# Fitting a Minibinder to a Beta Flower Domain

The surface this minibinder covers is a patchwork of strands and loops, where polar side chains and exposed backbone sit beside methionine, leucine and phenylalanine. It belongs to a 4-fold beta flower domain-containing protein from Actinomycetes.

Target sequence: MTEYIYRAFGEAAGFVNGRFIHDMDGRPIGKLNGTHVHQLSGDYVGELHEQMVVDMHLGSFGSIGSSGNPGNVGRPGNPGGRGSIGLSYNDMFDRLLRD

The starting binder, 94 residues long: SELERELRRLKRRFVTREEKREFRLFERFVERVLRKARRVRTERELQRVRKREYQRFMNEIFRIMSDEQQDLIEAMTKFIFKLFDYLYAKLRAQ

Every structure and binding outcome here is computed rather than measured. Each design adds substitutions to the current lead, the best binder so far, and is compared with it.

## 1. Gln55→Trp and Phe62→Asn

Problem: Are Gln55→Trp and Phe62→Asn, both in binder helix 3, neutral for binding?

Solution: No, they are predicted to be detrimental. Gln55 hydrogen-bonds to the target's Ser60 backbone and touches its Phe61, while Phe62 rests against target Asn33 and His36. The variant has no reliable placement, so neither the added bulk nor the lost ring can be singled out.

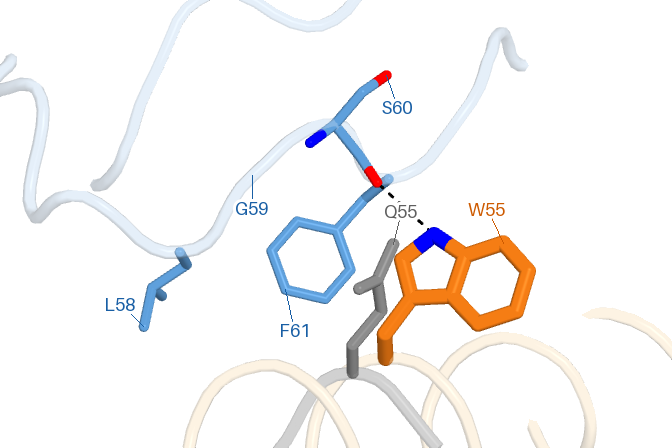
Gln55→Trp, with the old side chain gray, the new one orange, and target Leu58, Gly59, Ser60 and Phe61 blue. These views use one predicted model apiece and draw its polar contacts as dashes; the description keeps to bonds found in a majority of the models.

## 2. Gln55→Arg

Problem: Does Gln55→Arg make the binder less sticky?

Solution: No, it is predicted to be far stickier, and becomes the current lead. Glutamine bonds to the target backbone only at Ser60, whereas arginine bonds at Leu58, Gly59 and Ser60 and lies against target Gly59 and Phe61. Its long reach and multiple hydrogen-bond donors probably suit this exposed loop.

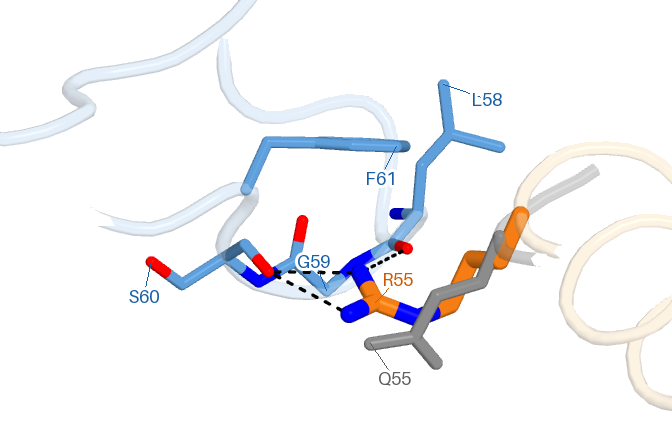
Gln55→Arg beside target Leu58, Gly59, Ser60 and Phe61.

## 3. Glu60→Phe

Problem: How would Glu60→Phe, in helix 3, change the interaction?

Solution: It is expected to weaken it greatly. Neither side chain keeps a steady hold on the target. Binder Glu74 and Phe81 even gain contacts with target Gly34 and His49, respectively, so the contacts don't explain the loss.

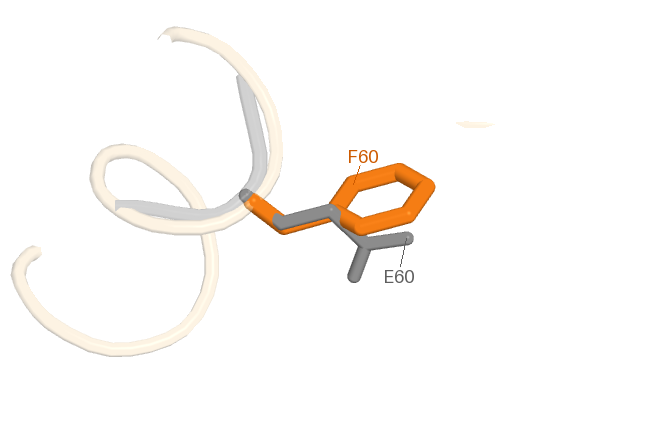
Glu60→Phe, with no target residue close enough to draw.

## 4. Tyr54→Arg and Phe62→Tyr

Problem: Is binding better after Tyr54→Arg and Phe62→Tyr, in helix 3?

Solution: No, predicted binding is far worse. Tyr54 hydrogen-bonds to target His36 and nestles among His36, Leu58 and Phe61, while the binder's Phe62 also touches that histidine. Both of these partners change at once, and the model cannot position the variant confidently.

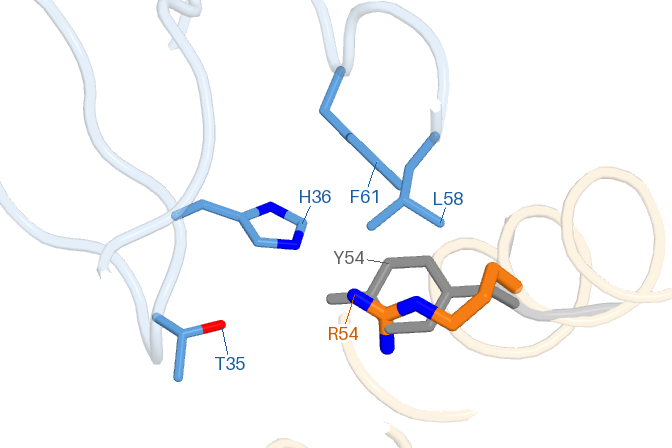
Tyr54→Arg laid onto the earlier pose, near target His36, Leu58 and Phe61.

## 5. Tyr54→Arg

Problem: Would Tyr54→Arg alone raise or lower binding?

Solution: Lower it sharply, the prediction says. Again no dependable pose emerges, so this substitution is damaging by itself. A flexible, charged side chain is probably a poor replacement for a ring lying against the target's hydrophobic Leu58 and Phe61.

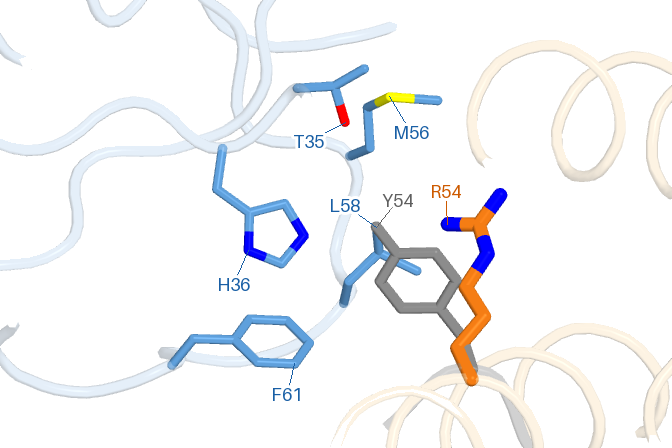
Tyr54→Arg overlaid on the earlier pose, with target His36, Met56, Leu58 and Phe61.

## 6. Tyr54→Phe

Problem: Is Tyr54→Phe a neutral change?

Solution: No, it is computed to be highly detrimental. Phenylalanine keeps the ring and drops only the hydroxyl, yet the binder's placement becomes uncertain. This suggests that packing is not enough and that the hydrogen bond to target His36 matters.

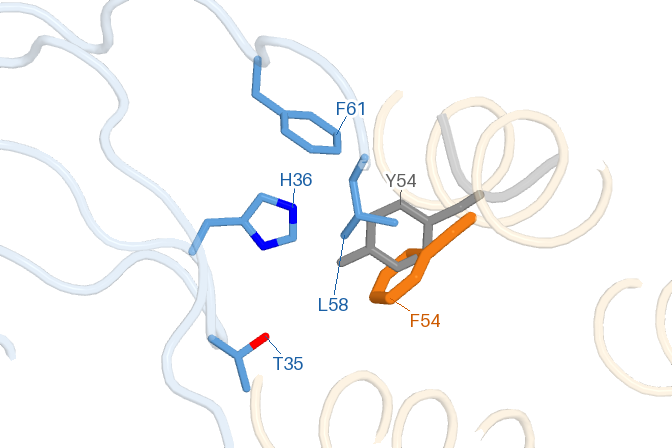
Tyr54→Phe among target Thr35, His36, Leu58 and Phe61.

## 7. Tyr54→Val and Gln70→Tyr

Problem: With Tyr54→Val and Gln70→Tyr, does the binder lose grip?

Solution: Yes, its predicted grip is far weaker. Gln70, in helix 4, touches target Arg19 and hydrogen-bonds to Asn33 and the Gly34 backbone. The variant sits differently, with Val54 against target His57 and Tyr70 lacking a stable partner. Losing hydrogen bonds on both helices plausibly unseats it.

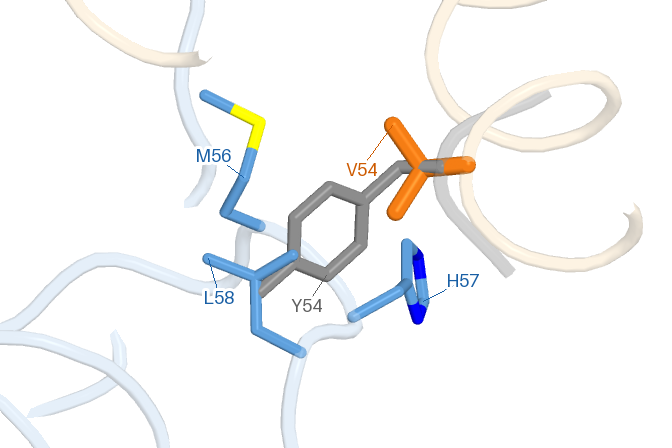
Tyr54→Val near target Met56, His57 and Leu58, with the old binder laid onto the new pose.

## 8. Lys51→Ser and Gln70→Ala

Problem: What would Lys51→Ser and Gln70→Ala do to the interaction?

Solution: They are predicted to weaken it severely. Lys51, in helix 3, leans on target Leu58, which serine may be too short to reach, and alanine cannot make Gln70's side-chain hydrogen bonds. No trustworthy pose results, and either substitution could be responsible.

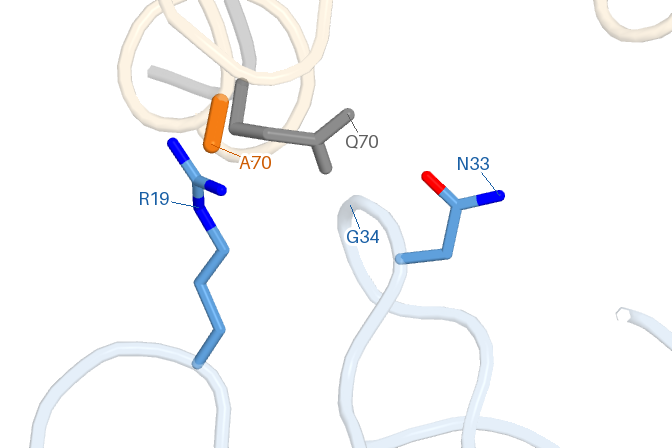
Gln70→Ala beside target Arg19, Asn33 and Gly34.

## 9. Glu60→Phe and Thr77→Gly

Problem: Is binding better after Glu60→Phe and Thr77→Gly, or not?

Solution: Better, by prediction, and both substitutions enter the current lead. Phe60 still has no steady target contact. Thr77, in helix 4, hydrogen-bonds to target Thr35, which glycine only grazes. Meanwhile, binder Tyr54 gains hydrogen bonds to target Thr35 and Glu47.

Since Glu60→Phe alone fares badly, Thr77→Gly makes the difference in this pairing, perhaps by giving Thr35 room to settle against the binder.

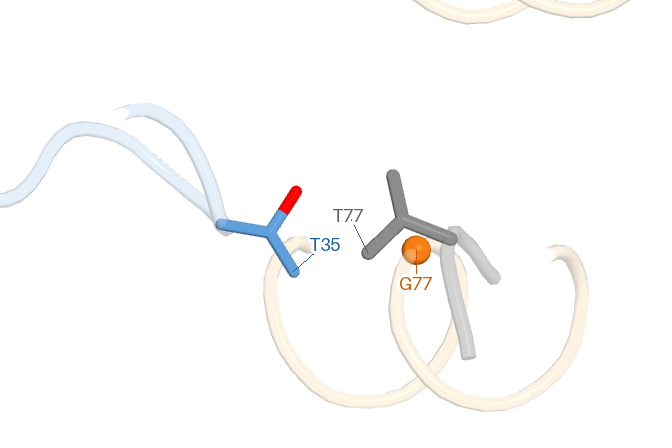
Thr77→Gly next to target Thr35.

## 10. Phe26→Leu and Ser66→Pro

Problem: Should Phe26→Leu, in helix 2, and Ser66→Pro, in a loop, raise or lower binding?

Solution: They are expected to raise it, and both join the current lead. Neither position steadily touches the target before or after. Binder Asn59 gains contact with target Phe61, while Tyr54 loses its bond to target Glu47. Proline may stiffen the loop between the binding helices, but the two effects cannot be separated.

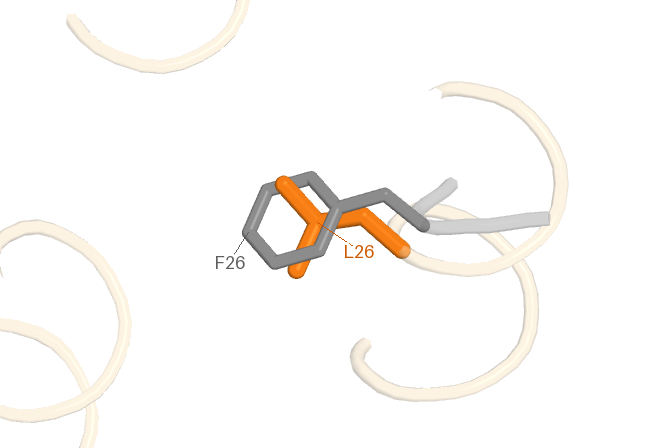
Phe26→Leu, with no target residue within drawing range.

## 11. Arg55→Ser and Phe81→Ala

Problem: Are Arg55→Ser and Phe81→Ala neutral as far as binding goes?

Solution: No, the modelled effect is very detrimental. Ser55 still touches target Phe61 but loses arginine's backbone bonds. Phe81, in helix 4, spans target Thr35, Glu47, His49, Met56 and Leu58, and alanine holds none of them. Binder Lys78 also loses its salt bridge to target Glu3. Both shortened side chains may contribute.

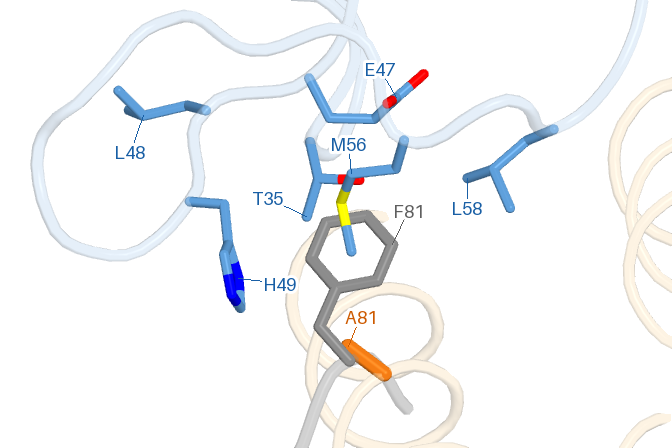
Phe81→Ala facing target Thr35, Glu47, His49, Met56 and Leu58.

## 12. Glu19→Asp and Glu31→Arg

Problem: Do Glu19→Asp and Glu31→Arg make the binder less sticky?

Solution: No, predicted stickiness is about equal, and the current lead stays. Both positions lie in helix 2 and lack lasting target contacts in either form, which may be why even a charge reversal is tolerated.

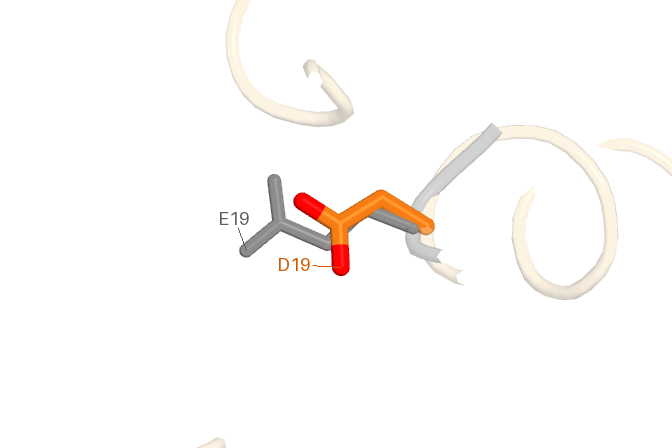
Glu19→Asp, with no target residue near enough to show.

## 13. Arg50→Glu and Asp85→Glu

Problem: How would Arg50→Glu, in helix 3, and Asp85→Glu, in helix 4, affect the interaction?

Solution: They are predicted to weaken it greatly. Arg50 hydrogen-bonds to the target's Met56 backbone and Tyr89, whereas its replacement merely touches target Leu58. Glu85, like aspartate, bonds to target His49 near the like-charged target Glu50. Binder Tyr54's packing against target His36 and the Lys78 salt bridge also disappear. The contacts point toward position 50, though it is not tested alone.

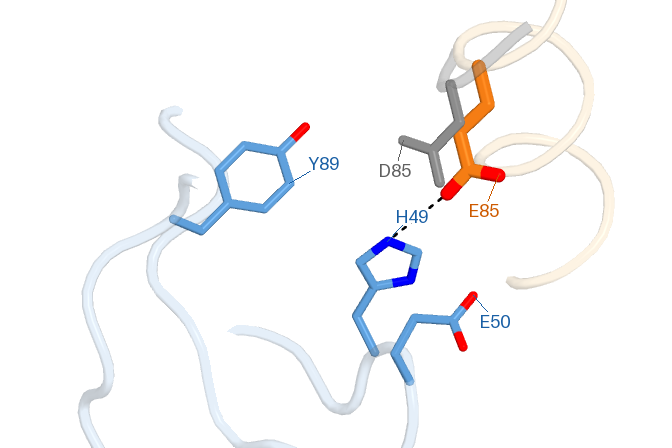
Asp85→Glu beside target His49, Glu50 and Tyr89.

## 14. Lys51→Glu and Asn59→Asp

Problem: Does binding improve with Lys51→Glu and Asn59→Asp, in helix 3?

Solution: No, computed binding is far worse. Glu51 keeps lysine's contact with target Leu58, while Asp59 only brushes target Phe61, where asparagine rests. Such modest changes hardly explain the drop. Added negative charge may be unwelcome against a target that is acidic overall.

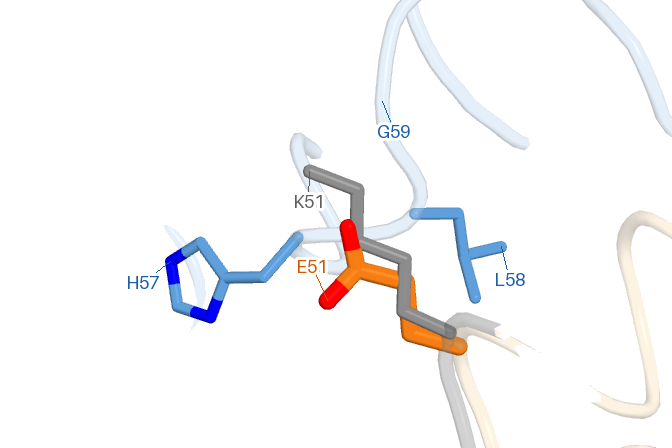
Lys51→Glu near target His57, Leu58 and Gly59.

## 15. Asn59→Arg

Problem: Would Asn59→Arg raise or lower binding?

Solution: Neither, according to the prediction, so the current lead stays. Arginine lies against target Phe61 as asparagine does. Binder Met58 and Ile73 pick up contacts with target Phe61 and Gly34, respectively, but neither these nor the positive charge bring a clear benefit.

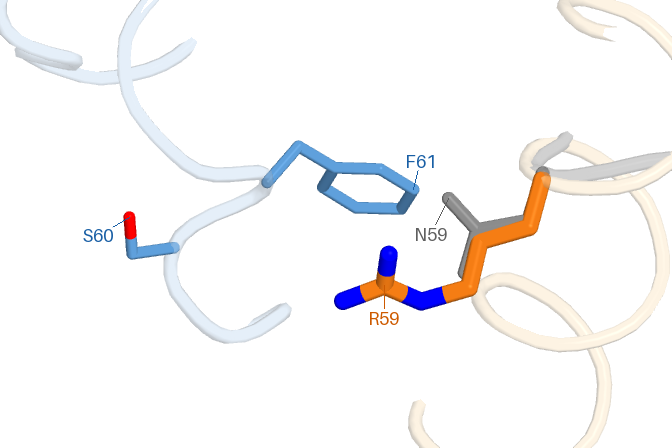
Asn59→Arg beside target Ser60 and Phe61.

## 16. Glu19→Asp

Problem: Is Glu19→Asp neutral on its own?

Solution: Yes, it is predicted to be roughly neutral, and is not kept. The side chain shortens, keeps its charge and still makes no consistent target contact, in agreement with design 12.

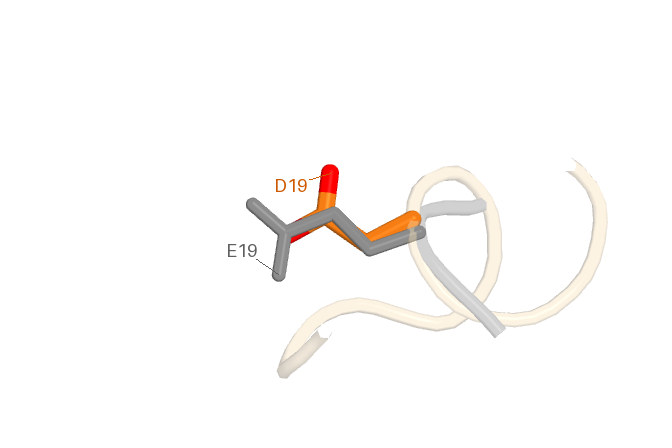
Glu19→Asp, with the target too distant to draw.

## 17. Phe62→Tyr and Phe81→Leu

Problem: With Phe62→Tyr and Phe81→Leu, does the binder become less sticky?

Solution: Yes, far less sticky in the model. Tyr62 keeps its contacts with target Asn33 and His36, adding Gly34 and a bond to the Asn33 backbone. Leu81 retains target Met56 and Leu58 but loses Thr35, Glu47 and His49. Binder Tyr54 stops packing against target His36, and Arg55 loses its bond to target Gly59. Leucine may cover too little surface, though the new hydroxyl could also disturb the fit.

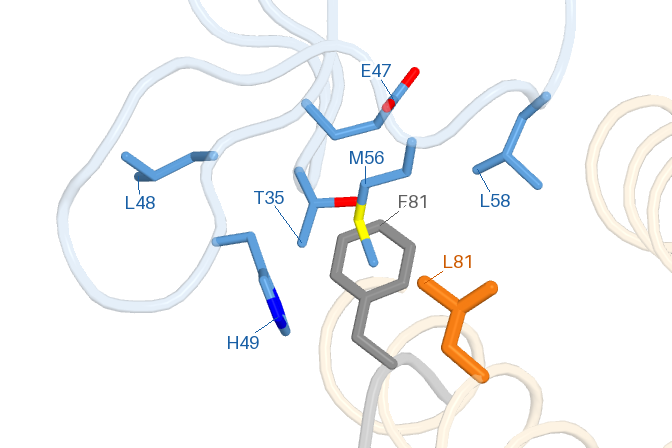
Phe81→Leu facing target Thr35, Glu47, His49, Met56 and Leu58.

## What this target wants

The best binder is design 10, carrying Phe26→Leu, Gln55→Arg, Glu60→Phe, Ser66→Pro and Thr77→Gly. Its modelled interface is confident, and its predicted binding is far better than the starting binder's.

Final sequence: SELERELRRLKRRFVTREEKREFRLLERFVERVLRKARRVRTERELQRVRKREYRRFMNFIFRIMPDEQQDLIEAMGKFIFKLFDYLYAKLRAQ

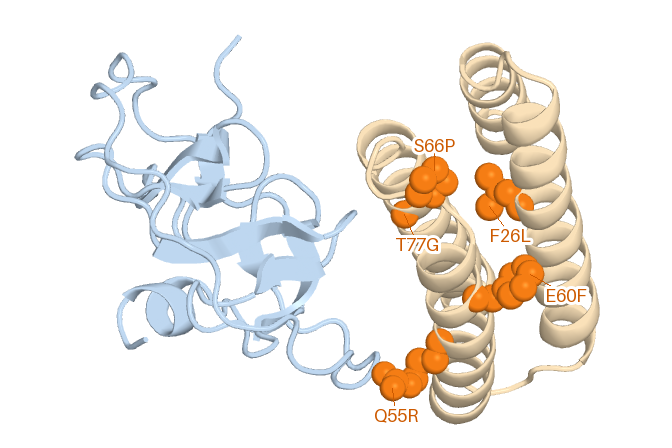
The final complex, with the target pale blue, the binder pale orange and side chains that differ from the start as orange spheres.

The predictions favor an interface carried by binder helices 3 and 4. The clearest preferences are tyrosine at 54, offering both a ring and a hydroxyl to target His36, and arginine at 55, bonding to the target backbone from Leu58 to Ser60. Glycine is preferred to threonine at 77, at least alongside Phe60.

Paired substitutions give less direct support for keeping the binder's broad Phe81 ring, hydrogen-bonding Arg50 and Gln70, and the packing of Lys51 and Phe62. Leu26 and Pro66 help as a pair without steady target contacts, while positions 19, 31 and 59 allow some variation.

The predictions argue against replacing Tyr54, even with phenylalanine, introducing Phe60 without Gly77, trimming the large side chains that reach the target, or adding acidic residues to the target-facing side of helix 3.